Client: What is the target?

Consultant: TusB, a sulfur-relay protein, from the Endozoicomonadaceae bacterium Pac_P3-11-1. The site spans a helix and a neighbouring strand near its C-terminus.

Client: Here is the target sequence: MNTLHIVNKPGSPLALCQRAILPDDGILFIEDGVYCIKENLDDMKNLTQEQSIYCLKTDCQARGIVTIHPHISVIDYDIFVTLSCQYDQVISWF

And the starting nanobody, numbered sequentially: QVQLVESGGGSVQAGGSLRLSCAASGVTGDPLVQGWFRQAPGKQREFVAAIQVRLGTPYYADSVKGRFTITRDNAKNTMYLQMDSLKPEDTAVYYCNALIQVSERLYLNYWGQGTQVTVSS

Modelled complex:
Amino acid sequence: MNTLHIVNKPGSPLALCQRAILPDDGILFIEDGVYCIKENLDDMKNLTQEQSIYCLKTDCQARGIVTIHPHISVIDYDIFVTLSCQYDQVISWF
Amino acid sequence: QVQLVESGGGSVQAGGSLRLSCAASGVTGDPLVQGWFRQAPGKQREFVAAIQVRLGTPYYADSVKGRFTITRDNAKNTMYLQMDSLKPEDTAVYYCNALIQVSERLYLNYWGQGTQVTVSS
């Protein structure tokens, strides 16, 4: 049983997600959530242990995010669609 | 209770066409994404096609682009996969799925039981 968590902005949505995320879960940053990758090193420390971490390529490009931690998978929408079907459930933190 | 039921599978010769259907029942909200996956004997299940329900945007695996078309009839809660120019390598059990919102934050994946497609040379 595993969950894909989707976070669309920093702050409360990320904080709530971090309280719920389990080992073997995934987290996908979309929209303004991609800023979490750039600026939240402490938040990334809490997430880098056993979770798969993704961000949406178009949202990163639109926001000028070019330096991305090597642990983070940059995915397009095609991969997001197939990825969401590989988890038992998806939780949105918006 | 949400249920997905596939139909339309069968046997055809290479170059032929089939149309698969996936009817959803027991739905309390619109799916976010619906899709088709397939599994050939001895292989892992692979992505075939998906549709983002609200915008109607389709997505396809490279192996089926230009030959398969995914569509959805929102009024019937039914998704279709038109499969043209079929090849023996398309032989598999085809599964439909739907990612459906069940509460404010939670989406669940539902799967059908699968329908066999067999393409003979």

Consultant: The nanobody's CDR3 pairs with the target strand around Val90 and Ser92, while CDR1, CDR2 and the framework cover the helix from Tyr77 to Cys85. All structures and effects here come from computation, not experiment.

Client: The first step swaps the binder's valine 33 to leucine, tyrosine 59 to phenylalanine and leucine 99 to isoleucine. What is the predicted binding consequence?

Consultant: Decline. The originals touch target Val81, the Tyr77 patch and Val90, respectively. Conservative as the swaps are, the variant has no reliable pose to explain the loss.

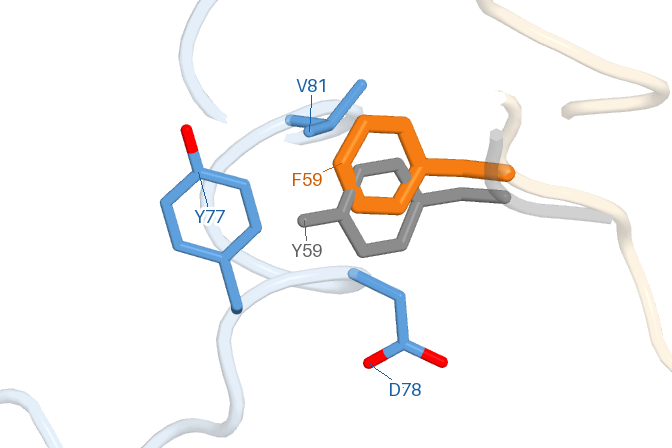
Tyrosine 59 to phenylalanine beside target Tyr77, Asp78 and Val81, with old side chain gray, new orange and target blue. In every panel, a dashed line is a polar contact in that particular model; the text follows the consensus of the predictions, so the two can differ.

Client: Is the variant with leucine 99 to tyrosine, glutamate 104 to leucine and arginine 105 to glutamate predicted to be the better binder?

Consultant: No, predicted far worse. Binder Arg105 normally hydrogen-bonds to target Ser92 and rests against Trp93. Reversing its charge could hurt, as could crowding target Val90 with tyrosine, but the pose is uncertain.

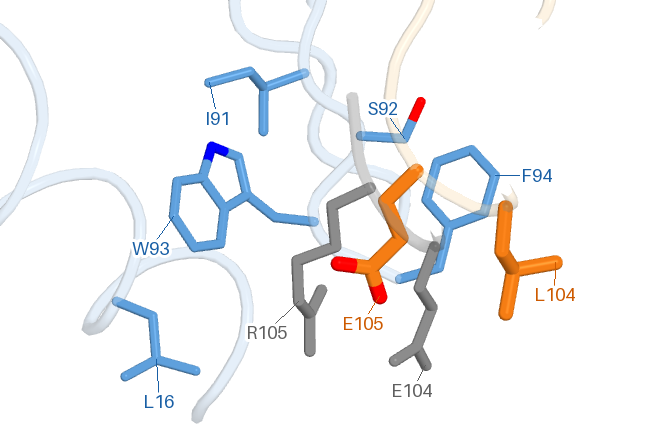
Arginine 105 to glutamate and glutamate 104 to leucine near target Ser92 and Trp93.

Client: With tyrosine 59 to methionine, leucine 99 to tryptophan and arginine 105 to tryptophan, is binding predicted to be less or more avid?

Consultant: Far less avid. Two large rings replace flexible side chains along the target strand and may not fit, though no dependable pose emerges.

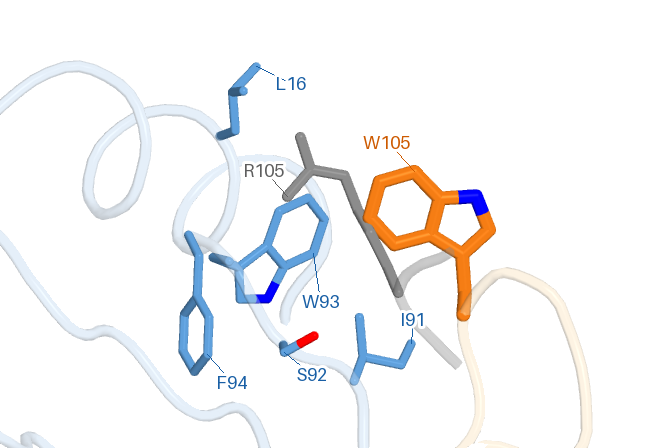
Arginine 105 to tryptophan near target Ser92 and Trp93.

Client: Is the predicted effect of tyrosine 59 to histidine on affinity positive, negative or null?

Consultant: Positive, so this becomes the running best. The smaller ring keeps target Tyr77 but leaves Asp78 and Val81. Binder Val33 now reaches target Tyr77 and Phe80, and binder Phe37 reaches Val81. The helix seems to settle differently, outweighing a few lost contacts.

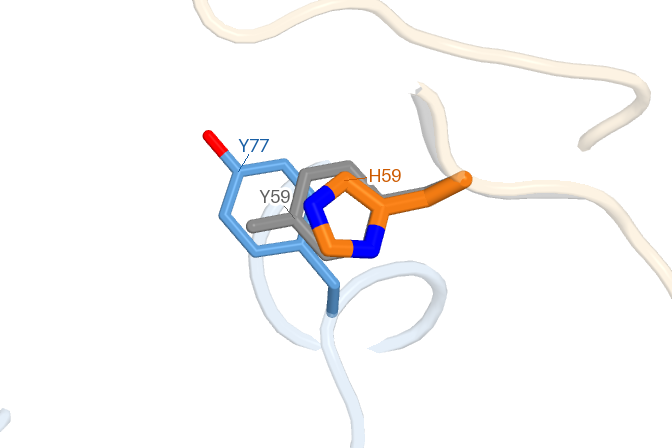
Tyrosine 59 to histidine beside target Tyr77, the old binder overlaid on the new pose.

Client: What is the predicted consequence of leucine 99 to asparagine, tyrosine 107 to glutamate and asparagine 109 to aspartate?

Consultant: A steep decline, with no trustworthy pose. Binder Leu99 and Tyr107 cover target Val90, and Asn109 bonds to the backbone of target Ser84. Polar replacements probably cover valine poorly, and aspartate cannot donate that hydrogen bond.

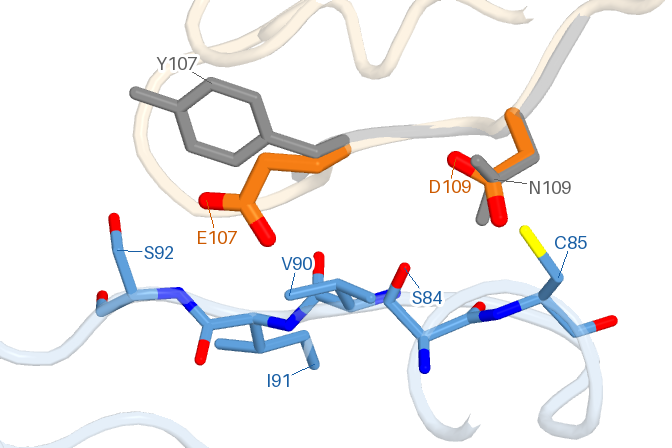
Tyrosine 107 to glutamate and asparagine 109 to aspartate, overlaid on the earlier pose near target Ser84 and Val90.

Client: Do proline 31 to alanine, glutamine 52 to valine and histidine 59 to valine give a better predicted binder?

Consultant: Yes, far better, and all three carry forward. Binder Gln52 only grazed the target, whereas Val52 sits against target Tyr77 and Phe80. Binder Val59 meets Tyr77 and Asp78, and binder Ala50 and Leu55 join in on the helix. Position 31 makes no lasting contact either way. Compact hydrophobic groups appear to suit this aromatic patch, though the credit cannot be divided.

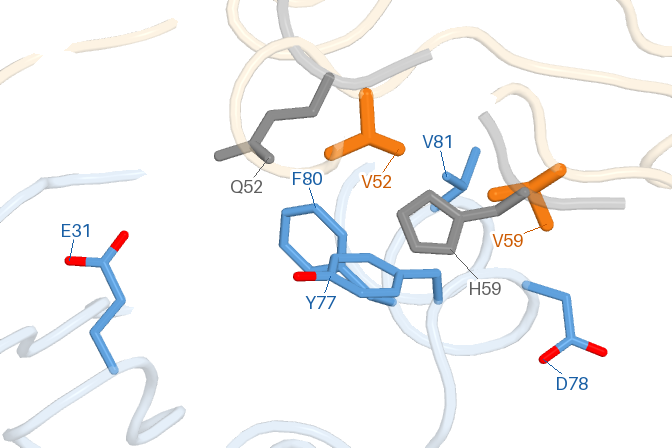
Glutamine 52 to valine and histidine 59 to valine beside target Tyr77, Asp78 and Phe80.

Client: Is arginine 105 to threonine expected to bind less or more avidly than the running best?

Consultant: Far less avidly. The main-chain bonds to target Ser92 survive, but the side-chain bond to its backbone and the packing against Trp93 both vanish. Arginine's reach seems important.

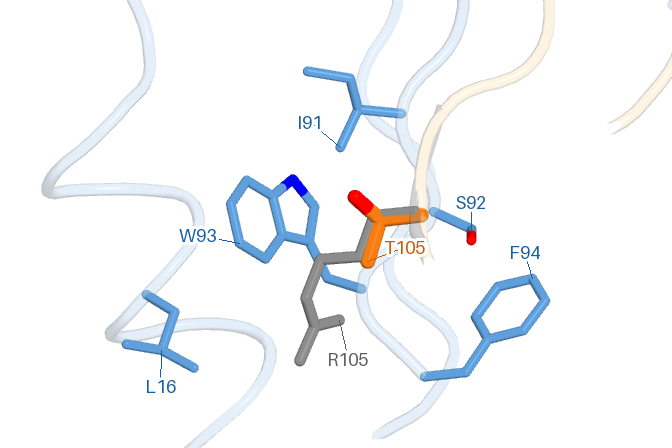
Arginine 105 to threonine near target Ser92 and Trp93.

Client: How do leucine 55 to valine, tyrosine 107 to serine and leucine 108 to asparagine affect predicted affinity?

Consultant: Negatively. Binder Val55 falls short of target Tyr77, and binder Asn108 only brushes Gln89, where leucine packed. Binder Ser107 keeps the backbone pairing with target Val90, but Arg105 loses one bond to Ser92. Thinner packing is a plausible cause.

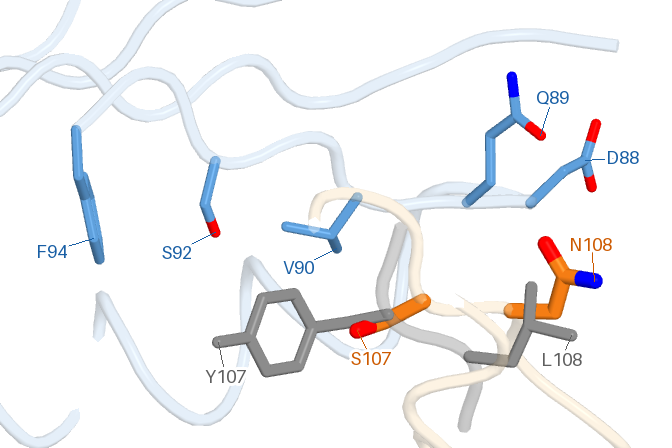
Tyrosine 107 to serine and leucine 108 to asparagine near target Gln89 and Val90.

Client: What binding consequence is predicted for arginine 54 to asparagine, leucine 55 to arginine and asparagine 109 to leucine?

Consultant: A large decline. Binder Arg54's salt bridge to target Glu31 and its contact with Phe94 disappear. Binder Leu109 still touches target Cys85 but cannot bond to Ser84. A new hydrogen bond from binder Arg55 to target Tyr77 apparently fails to compensate.

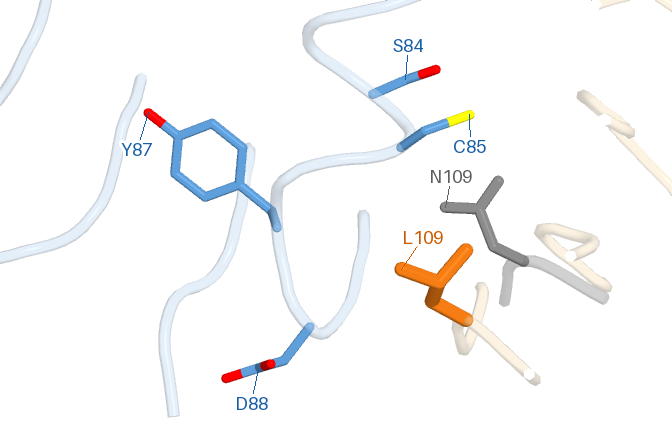
Asparagine 109 to leucine near target Ser84 and Cys85.

Client: Is the variant with asparagine 97 to glycine, leucine 106 to proline and tyrosine 107 to tryptophan predicted to be better?

Consultant: No, far worse, and its placement is uncertain. Binder Leu106 lies against target Gln89, beside the backbone pairing of binder Tyr107 with Val90. Proline might distort that stretch, but the other swaps could contribute.

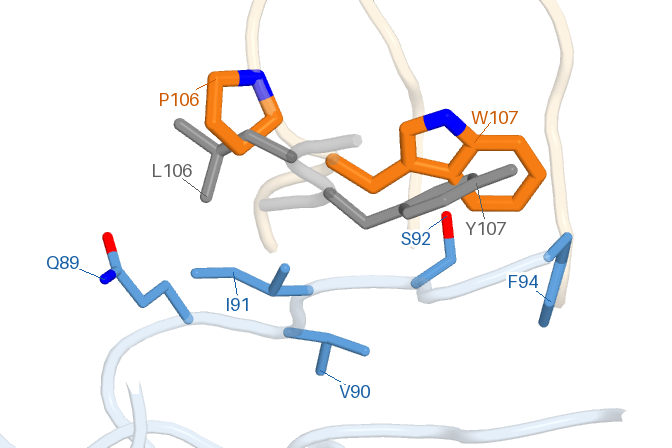
Tyrosine 107 to tryptophan and leucine 106 to proline, overlaid on the earlier pose near target Gln89 and Val90.

Client: Is arginine 105 to serine predicted to bind less or more avidly?

Consultant: Less avidly. Serine retains the hydrogen bonds to target Ser92 but loses Trp93, suggesting that the packing itself matters. The extra bond it keeps may explain why it suffers less than threonine.

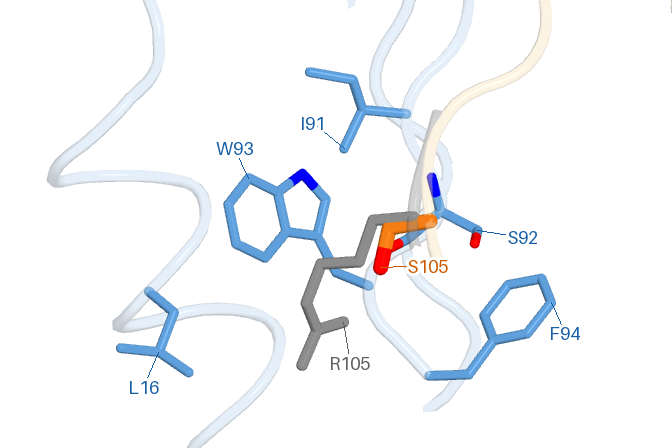
Arginine 105 to serine near target Ser92 and Trp93.

Client: Is the predicted effect of leucine 55 to phenylalanine, glutamate 104 to leucine and tyrosine 107 to arginine positive, negative or null?

Consultant: Negative. Binder Arg107 adds packing on target Val90 and a bond to Ser92, but binder Phe55 leaves Tyr77. Contacts along the helix shift from target Asp78, Phe80 and Val81 toward Thr82, Cys85 and Gln86, perhaps a poor exchange.

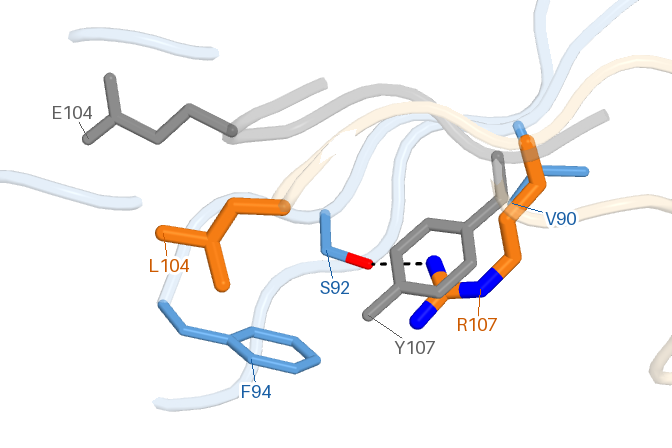
Tyrosine 107 to arginine and glutamate 104 to leucine near target Val90 and Ser92.

Client: And the predicted consequence of arginine 54 to lysine, arginine 105 to serine and leucine 108 to glutamate?

Consultant: A sharp decline. Binder Lys54, although still positive, holds neither target Glu31 nor Phe94. Binder Ser105 again loses Trp93, and Glu108 abandons Gln89. The drop exceeds that for serine alone, so the other swaps probably add to the cost.

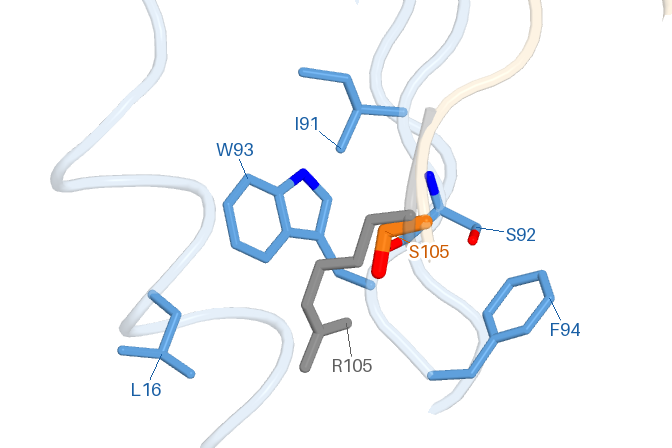
Arginine 105 to serine near target Ser92 and Trp93.

Client: Do glutamine 34 to methionine, leucine 55 to aspartate and serine 103 to threonine make a better predicted binder?

Consultant: No, a worse one. Binder positions 34 and 103 stay clear of the target. Binder Asp55 loses target Tyr77, and Val52 slips off Phe80, so charge may be unwelcome at this hydrophobic patch.

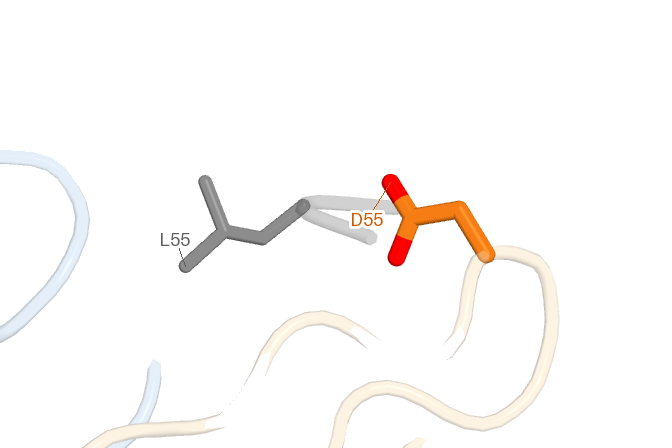
Leucine 55 to aspartate, the old binder overlaid on the new pose, with no target residue near enough to draw.

Client: With valine 33 to alanine, leucine 55 to aspartate and leucine 106 to phenylalanine, is binding expected to be less or more avid?

Consultant: Much less avid. Here binder Asp55 does bond to target Tyr77, and binder Phe106 adds Ile91. But binder Ala33 scarcely reaches target Phe80 and Val81, and Val52 again loses Phe80. Uncovering that hydrophobic pair likely outweighs the gains.

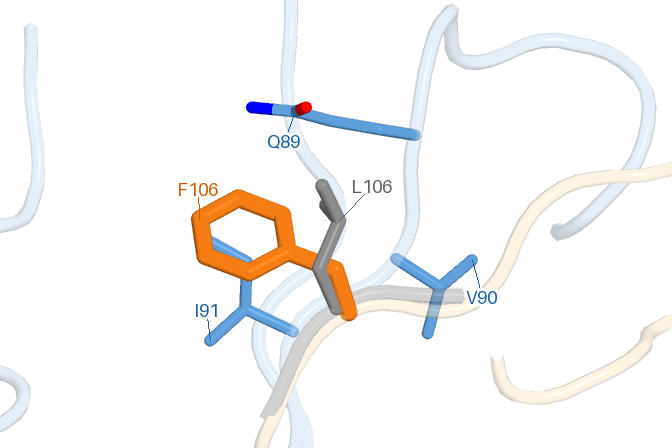
Leucine 106 to phenylalanine near target Gln89 and Ile91.

Client: What is the predicted effect on affinity of valine 33 to isoleucine, valine 52 to isoleucine and leucine 55 to methionine?

Consultant: Positive, giving a new running best. Binder Ile33 keeps target Phe80 and Val81, Ile52 adds Val81 to its contacts, and Met55 holds Tyr77. Binder Phe37 and Phe47 also gain target Thr82. Slightly longer hydrophobic side chains seem to fill the space better.

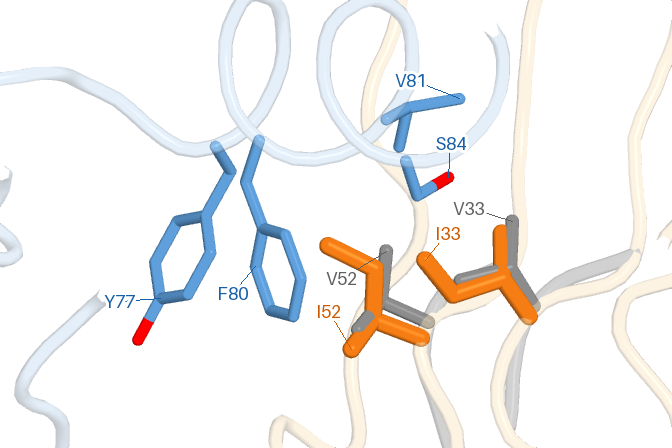
Valine 52 to isoleucine and valine 33 to isoleucine beside target Tyr77, Phe80 and Val81.

Client: What consequence is predicted for isoleucine 52 to tryptophan, arginine 54 to tyrosine and methionine 55 to isoleucine?

Consultant: A large decline. Binder Trp52 reaches target Leu56 but gives up Val81, while Ile55 keeps Tyr77. Binder Tyr54 retains target Phe94 without the Glu31 salt bridge. Excess bulk and the missing charge could both be responsible.

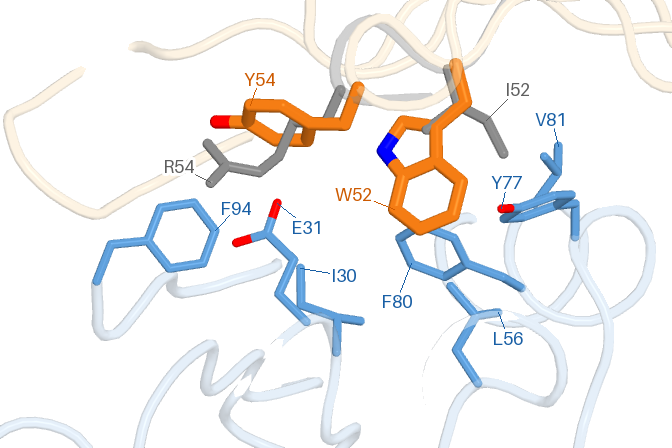
Isoleucine 52 to tryptophan and arginine 54 to tyrosine near target Glu31, Leu56, Phe80 and Phe94.

Client: Which design is best overall?

Consultant: The one carrying Ala31, Ile33, Ile52, Met55 and Val59, predicted to bind far better than the start, with a confidently modelled interface: QVQLVESGGGSVQAGGSLRLSCAASGVTGDALIQGWFRQAPGKQREFVAAIIVRMGTPVYADSVKGRFTITRDNAKNTMYLQMDSLKPEDTAVYYCNALIQVSERLYLNYWGQGTQVTVSS

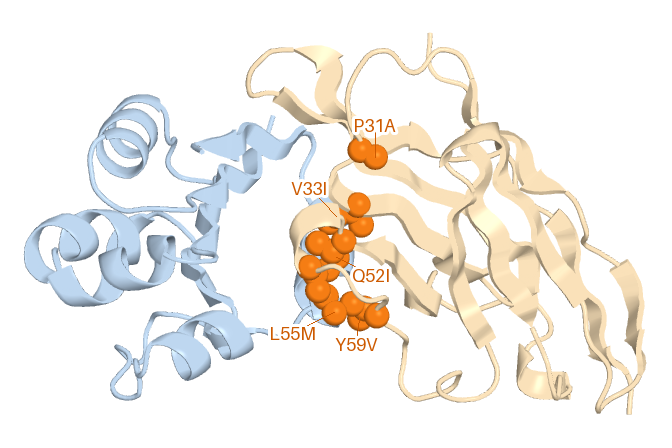
The final complex, target pale blue and binder pale orange, with changed side chains as orange spheres.

Client: What does this target want from a binder?

Consultant: The predictions favor medium-sized hydrophobic side chains at binder positions 33, 52, 55 and 59, covering target Tyr77, Phe80 and Val81, backed by framework aromatics along the helix. They favor binder Arg54 for target Glu31 and Phe94, and binder Arg105 for Ser92 and Trp93. CDR3 does best with its strand pairing intact, leucines at 99, 106 and 108, and Asn109 bonding to target Ser84.

The clearest thing to avoid is shortening Arg105. Less certainly, since those swaps came in groups, the predictions disfavor replacing Arg54, shrinking position 33, putting charge at 55 or a large ring at 52, and introducing proline into the paired strand.